Mutating a minibinder against a Stappiaceae response regulator

The starting design was an 82-residue minibinder: SEKIEKAKKKISKWIRGRVENADEEKDDDDDDDGDGNIETIYNNLGNFFDALYDVFPEEEIKELIDEIEEEFDELVKKKKKQ

Its target was a response regulator transcription factor from Stappiaceae, possibly a single domain of it: MDGIAGAYFCERESFDEKLLDDADGFTTRTEGIAPGLKVLSTRQREIVRLASEGLLNKQIAWQLGITVATVKAHMSLAIERLSARNRTHAVAIYVRETLTR

Computed backbone of the complex, before any changes:
Amino acid sequence: MDGIAGAYFCERESFDEKLLDDADGFTTRTEGIAPGLKVLSTRQREIVRLASEGLLNKQIAWQLGITVATVKAHMSLAIERLSARNRTHAVAIYVRETLTR
Amino acid sequence: SEKIEKAKKKISKWIRGRVENADEEKDDDDDDDGDGNIETIYNNLGNFFDALYDVFPEEEIKELIDEIEEEFDELVKKKKKQ
């Protein structure tokens, strides 16, 4: 169970899972992550990355092994966190931020 | 420059994916952005260009948008002929 991204469901932990909005807590996962993308959780960045490759929500859900509703929820949060107007704007922001690294 | 070339590659990948997925005919299962077909994707392309102006300097983005529009038109033509 521990090797899965879903292992952040709060019971084990190094108090990093839900104490802050960054699910990783101390590890923050800032290595190699553009500053503009740090506001996103690891799952949110993964979802936005896949969206930037042109995938539909259904395809993203299939690839990650989660439901479409879950993808939509993460995408909505990512859009808010990036201060984007919509999914397409969030994709554009993602693309720009990856260019700085 | 080099950043613009990388941006073009990533954005080209995005539009190729959207156009390829649009040919599922009338599926708007991905209703978040409402782009289930070519016409809906075309509307979203305008939103995408607005987003590019928000995140890229205007001078650099004009050439990029021209190239993206040209590629999009070619992809759409290819799709409609299928």
């Amino acid at each position: 169970m521990d090797g899965i991204a879903g292992a952040y469901f709060c019971e084990r932990e190094s108090f990093d899972e839900k104490l802050l909005d960054d699910a990783d807590g101390f590890t923050t996962r800032t290595e190699g992550i553009a500053p503009g993308l740090k506001v996103l959780s690891t799952r949110q960045r993964e979802i936005v990355r896949l969206a930037s490759e042109g995938l539909l929500n259904k395809q993203i859900a299939w690839q990650l092994g989660i439901t479409v509703a879950t993808v939509k929820a993460h995408m909505s949060l990512a859009i808010e966190r990036l201060s984007a107007r919509n999914r397409t704007h969030a994709v554009a922001i993602y693309v720009r931020e990856t260019l700085t690294r | 420059s080099e950043k613009i070339e990388k941006a073009k590659k990533k954005i080209s990948k995005w539009i190729r994916g959207r156009v390829e997925n649009a040919d599922e005919e009338k599926d708007d299962d991905d209703d978040d952005d409402g782009d289930g077909n070519i016409e809906t994707i075309y509307n979203n392309l305008g939103n995408f260009f607005d987003a590019l102006y928000d995140v890229f300097p205007e001078e650099e983005i004009k050439e990029l948008i021209d190239e993206i529009e040209e590629e999009f038109d070619e992809l759409v033509k290819k799709k409609k002929k299928q």

All structures and binding effects here, however plausible, were computed rather than measured.

The binder lay against the target with two helices and an acidic loop. On helix 1, K6 and A7 met target L99, K10 met target V95, and K13 formed a salt bridge with target E53. Further along, W14 rested on target S52, T88 and V91, R18 lay against target G54, and N21 hydrogen-bonded to target Q59. The loop aspartates faced target L56, K58, K72 and R87. From helix 2, F48 covered target T88, V91 and A92, A51 touched target A92, and V55 met target R96, while F56 just beyond reached target L99.

Mutations always refer to the binder. Each mutant was made from, and compared with, the best design so far, called the incumbent.

Mutant 1. D32G removed a loop aspartate that formed a salt bridge with target R87. The model returned essentially unaltered binding. Glycine only grazed that arginine, so the bridge was probably dispensable, perhaps because other aspartates lay nearby. The starting design was kept.

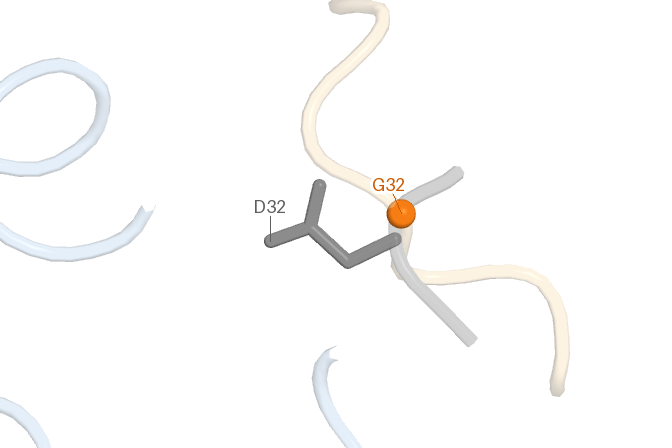
D32G, with no target residue near enough to draw; close-ups show old side chains in gray, new ones in orange and target residues in blue. Throughout, dashed lines are the polar contacts of just the one model drawn; a bond that most other predictions lack is treated as absent in the text.

Mutant 2. K6E changed a helix 1 lysine touching target L99, and V55I a helix 2 valine touching target R96. I called the pair a winner for predicted binding, and it became the incumbent. E6 still met target L99, while I55 spanned target R96, L99 and T100. The extra carbon may have improved nonpolar packing, though its effect could not be separated from the charge reversal.

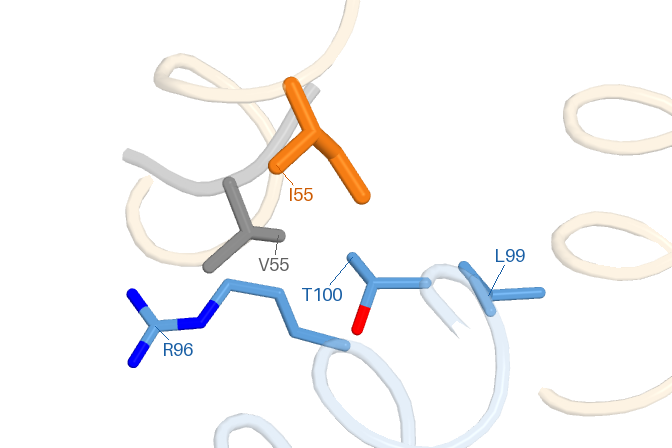
V55I with target R96, L99 and T100.

Mutant 3. K10R replaced a helix 1 lysine lying against target V95 and L99. Predicted affinity was similar to the incumbent's. Arginine kept target V95 and hydrogen-bonded to target T98, but binder I55 lost target L99 and T100. Gain and loss may have cancelled, and the mutation was dropped.

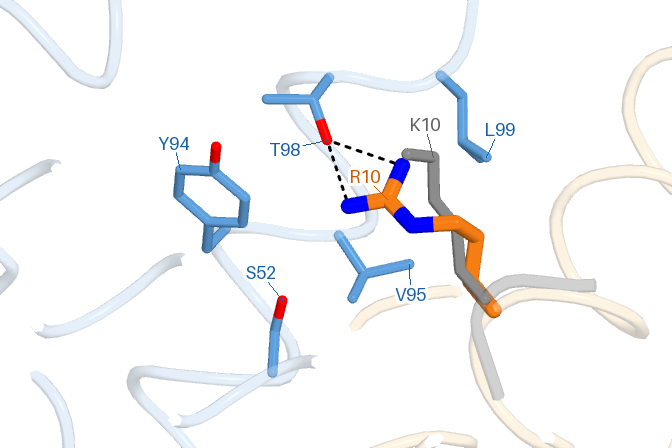
K10R with target S52, Y94, V95, T98 and L99.

Mutant 4. D33G removed a loop side chain that touched target N86 and hydrogen-bonded to the backbone of target R87. With this change, binding was expected to be comparable. Glycine bonded to the same arginine through its own backbone, and binder D32 gained target L56, which may have compensated. The incumbent stood.

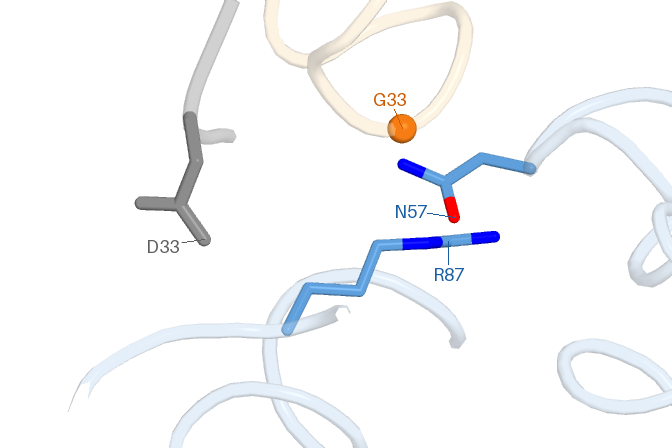
D33G with target N57 and R87.

Mutant 5. D66A and E74R changed two acidic helix 3 residues with no lasting target contact. Built into the incumbent, they preserved modelled binding. Neither new residue engaged the target, which likely explained why the shift in charge mattered little. Neither was retained.

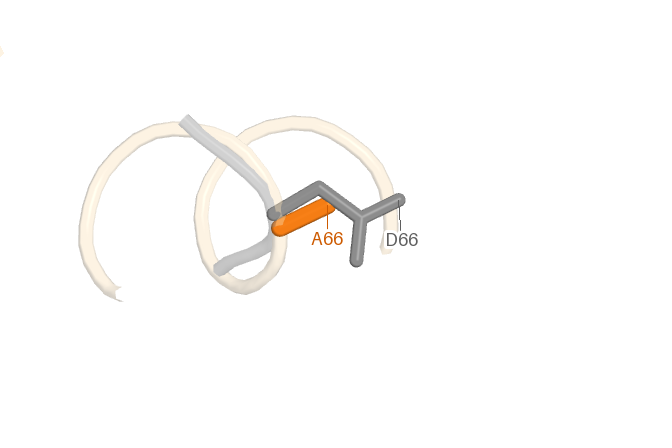
D66A, with no target residue near enough to draw.

Mutant 6. E25N neutralized a loop glutamate that had no stable hold on the target. The model reported binding about unchanged. Asparagine found no partner either, suggesting that this charge contributed little, and E25 stayed.

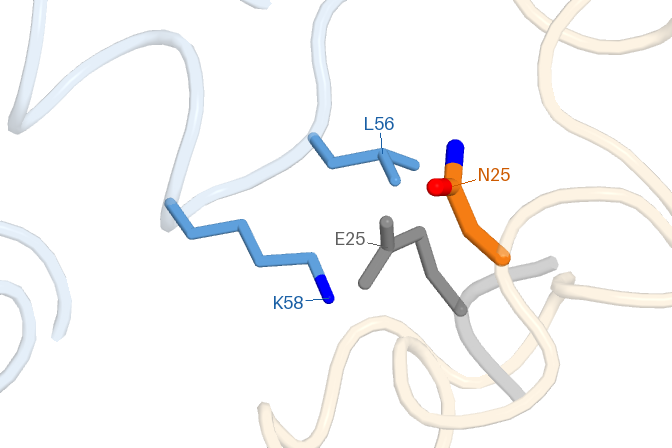
E25N with target L56 and K58.

Mutant 7. R18I replaced the helix 1 arginine on target G54, near the like charge of target R87, and I55W the helix 2 isoleucine on target R96, L99 and T100. I judged the pair a loser for predicted binding and set it aside. I18 kept target G54, while W55 lost target T100. Binder E6 gained hydrogen bonds to target T100 and W14 gained target V91, but binder N47 and F48 lost target H89 and V95, respectively. The bulky indole may have disturbed helix 2, or the arginine may have been useful despite its positive neighbor.

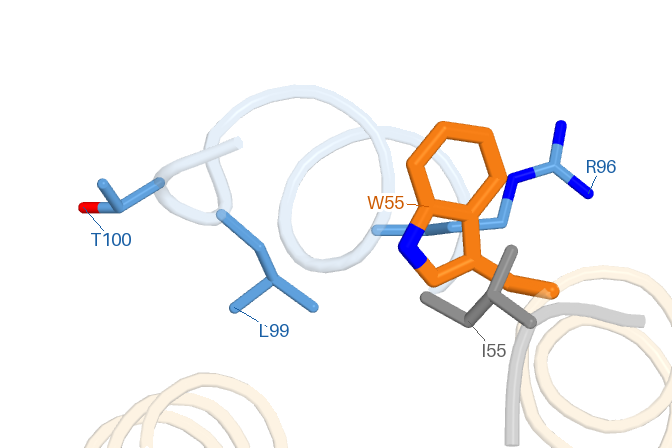
I55W with target R96, L99 and T100.

Mutant 8. D28E lengthened a loop aspartate that made no persistent target contact. Computed affinity stayed level with the incumbent's. The added reach apparently secured nothing, since glutamate also lacked a steady partner, and D28 was kept.

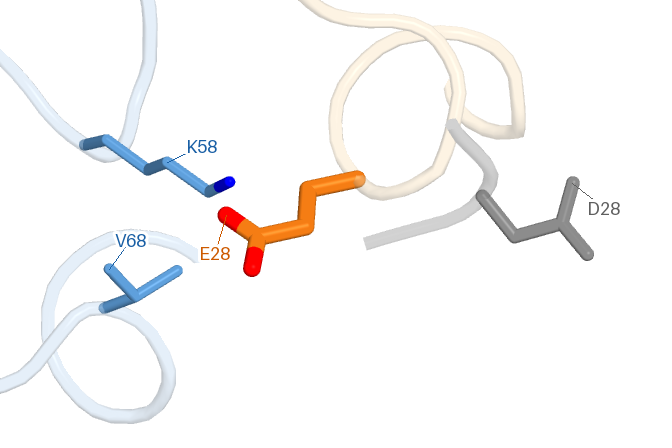
D28E with target K58 and V68.

Mutant 9. N47T altered a helix 2 asparagine that hydrogen-bonded to target R85 and lay against target T88 and H89. Binding after this swap was predicted to be comparable. Threonine kept both packing contacts without the hydrogen bond, so that bond seemed to add little. The incumbent remained.

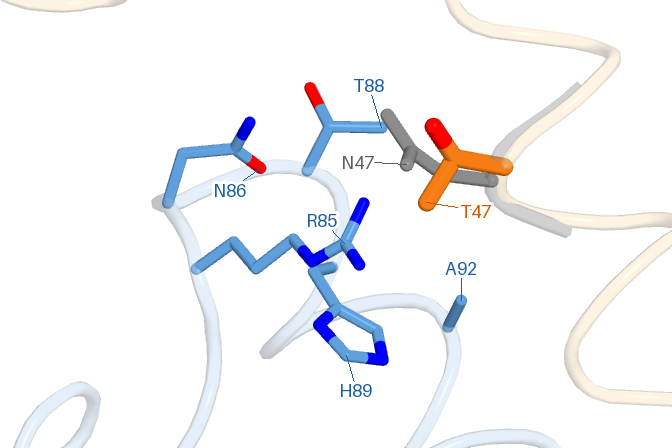
N47T with target R85, N86, T88, H89 and A92.

Mutant 10. N21I replaced the helix 1 asparagine that touched target L56 and hydrogen-bonded to target Q59. Engineered into the incumbent, it loosened predicted binding and was rejected. Isoleucine still met the leucine, but its hydrocarbon side chain could not bond to the glutamine. Losing that polar pairing was the likely cost.

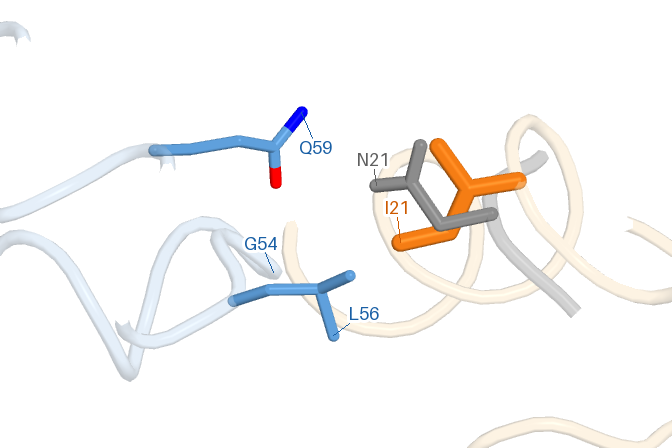
N21I with target G54, L56 and Q59.

Mutant 11. E25R reversed the charge of the loop glutamate, which had no regular target partner. The model's output was essentially unaltered binding. Arginine stayed unengaged, as asparagine had, so the position appeared indifferent to charge. The mutation was not carried forward.

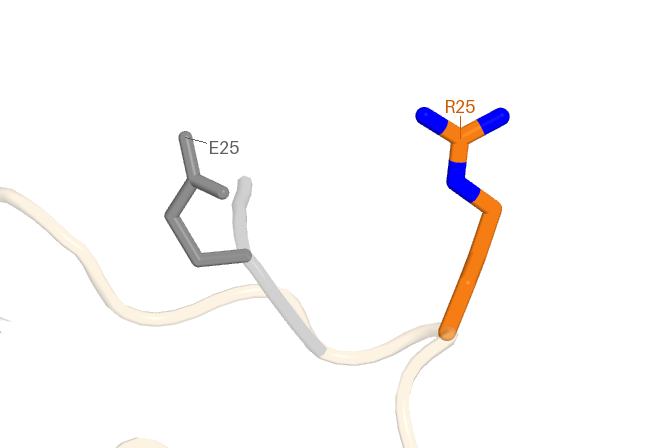
E25R, with no target residue near enough to draw.

Mutant 12. D29E extended a loop aspartate that only brushed target K72. I rated it neutral for modelled binding. Glutamate reached target V68, but one contact from a presumably mobile loop may have been worth little. D29 stayed.

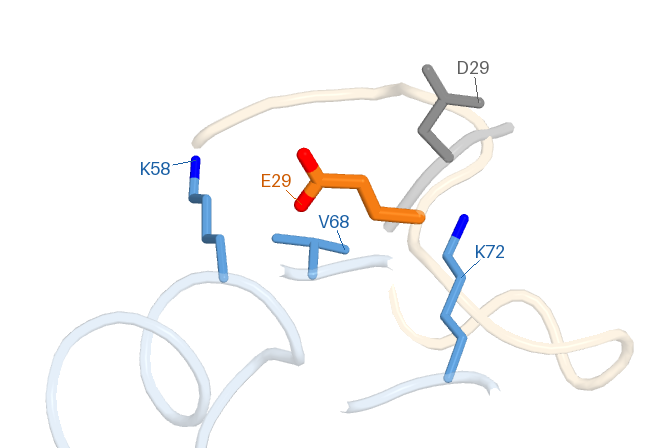
D29E with target K58, V68 and K72.

Mutant 13. K10V shortened the helix 1 residue on target V95 and L99, and D32A trimmed a loop aspartate that by then only skimmed target N57, K72, M75 and R87. Predicted affinity was lower than the incumbent's, and both were discarded. V10 held only target V95, and A32 had no steady contact. The earlier tolerance of D32G cast suspicion on valine, which is short and a poor helix former, though neither mutation was tested alone.

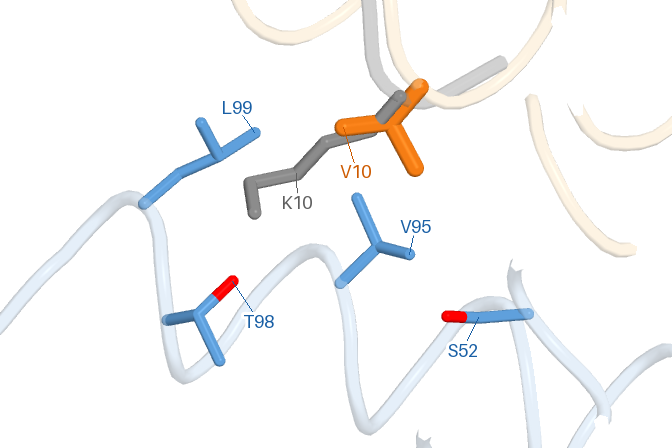
K10V with target S52, V95, T98 and L99.

Mutant 14. K10M exchanged the same lysine, on target V95 and L99, for methionine. With this mutation, binding was expected to be better, and the mutant became the incumbent. M10 settled against target Y94, V95 and T98, and binder D33 gained a hydrogen bond to target T88. This largely nonpolar patch probably preferred a long, flexible, uncharged side chain: lysine and arginine had the length but carried a charge, while valine lacked the reach.

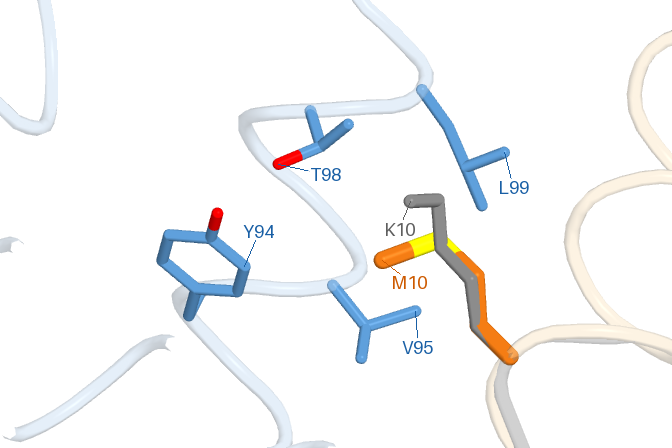
K10M with target Y94, V95, T98 and L99.

Mutant 15. Y42R in helix 2 and L75A in helix 3 changed residues with no sustained target contact. Added to the incumbent, they maintained computed binding and were not kept. Neither new side chain engaged the target. Binder D33 lost its packing against target R87 and a hydrogen bond to target T88, so those contacts may have been marginal.

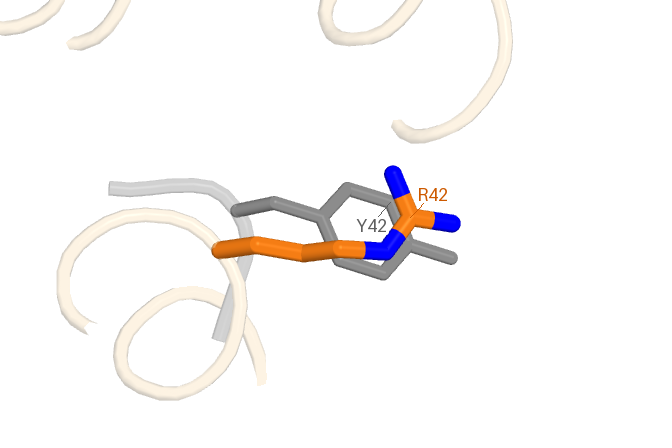
Y42R, with no target residue near enough to draw.

Mutant 16. G36H put a side chain on a loop glycine that lacked a stable target contact. The model indicated much the same binding. Histidine also went unpartnered, presumably lying outside the interface, and G36 remained.

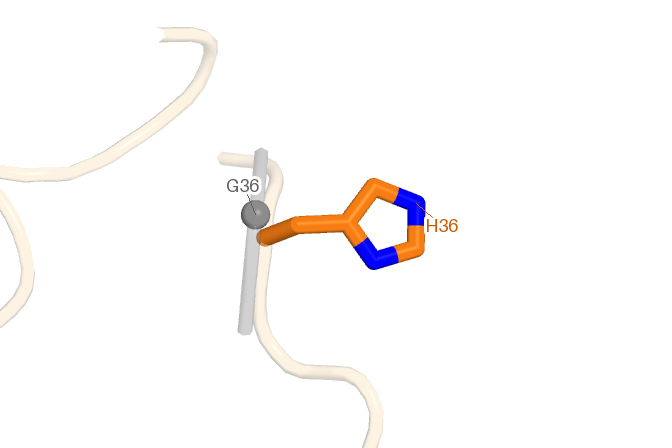
G36H, with no target residue near enough to draw.

Mutant 17. D32G was tried on the current incumbent, where this loop aspartate no longer held any target residue. I called it neutral for predicted binding. Glycine made no lasting contact either, consistent with a dispensable side chain. The incumbent was unchanged.

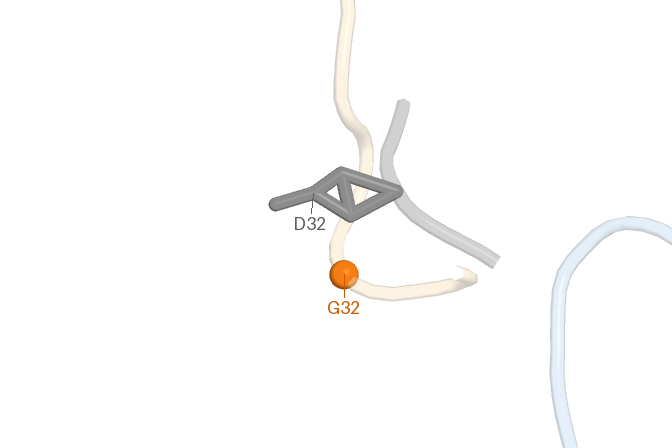
D32G, with no target residue near enough to draw.

Mutant 18. R18T changed the helix 1 arginine on target G54, and D33N the loop aspartate that touched target N86 and R87 and hydrogen-bonded to the backbone and side chain of target T88. Against the incumbent, predicted affinity was far lower, and the pair was dropped. T18 scarcely reached target G54, and N33 only grazed target N57, I79 and R87. Binder N21 and D35 gained hydrogen bonds to the target's G54 backbone and T88, respectively, but binder D50 lost its salt bridge to target R85. Since D33G had been tolerated in an earlier incumbent, losing R18 may have mattered, although a rearranged loop was also a plausible cause.

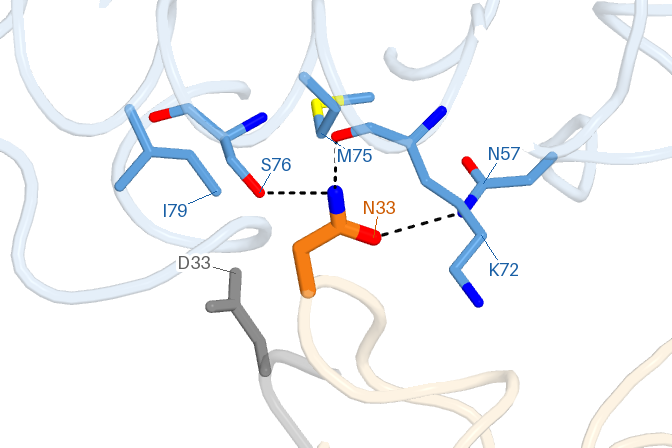
D33N with target N57, K72, M75, S76 and I79.

Mutant 19. K3W replaced a helix 1 lysine that lay against target L99 and hydrogen-bonded to its backbone, and D29Y a loop aspartate that skirted target V68 and K72. With both made, binding was expected to be far poorer, so the incumbent stood. W3 kept the packing without the hydrogen bond, and Y29 found no steady partner. Binder W14 gained target V91, but D33 lost a bond to target T88, and N47 lost target R85 and T88. Either aromatic might have shifted the fit, but the contacts did not fully explain so large a drop.

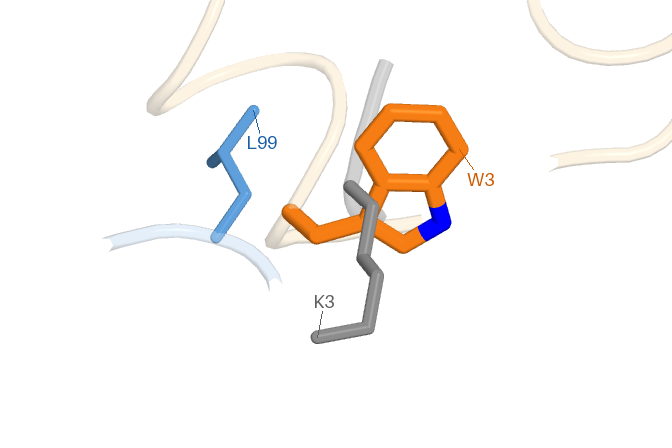
K3W with target L99.

The best design was mutant 14, carrying K6E, K10M and V55I. Its modelled interface was confident, and it was predicted to bind far better than the start.

Final sequence: SEKIEEAKKMISKWIRGRVENADEEKDDDDDDDGDGNIETIYNNLGNFFDALYDIFPEEEIKELIDEIEEEFDELVKKKKKQ

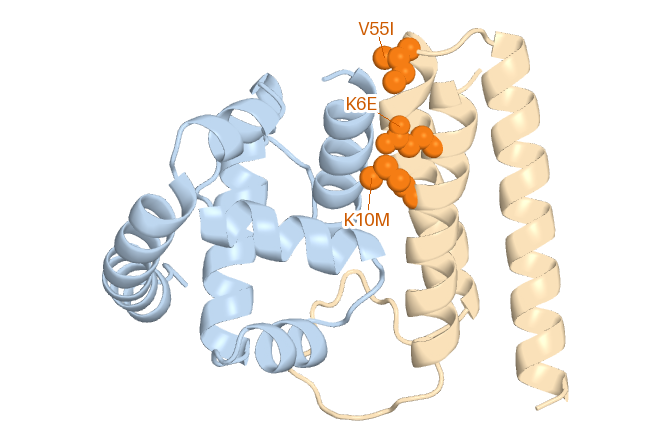
The final complex, with the target in pale blue, the binder in pale orange and the side chains of E6, M10 and I55 as orange spheres.

The predictions favored a binder that covered the target helix from T88 to T100 with mostly nonpolar side chains. The clearest preference was for long, uncharged methionine at binder position 10, against target Y94, V95 and T98. Isoleucine at binder position 55, on target R96 and T100, was favored together with E6. Binder A7, W14, F48, A51, L52 and F56 supplied further packing, and K13 paired with target E53, though none of these was mutated. Among polar contacts, the best supported was a hydrogen-bonding side chain at binder position 21, facing target Q59.

The predictions argued against isoleucine at binder position 21. Less certainly, because the mutations came in pairs, they favored keeping binder K3 and R18 and avoiding valine at 10, asparagine at 33 and large aromatics at 3, 29 or 55. Single changes in the acidic loop and mutations away from the interface offered no clear predicted gain.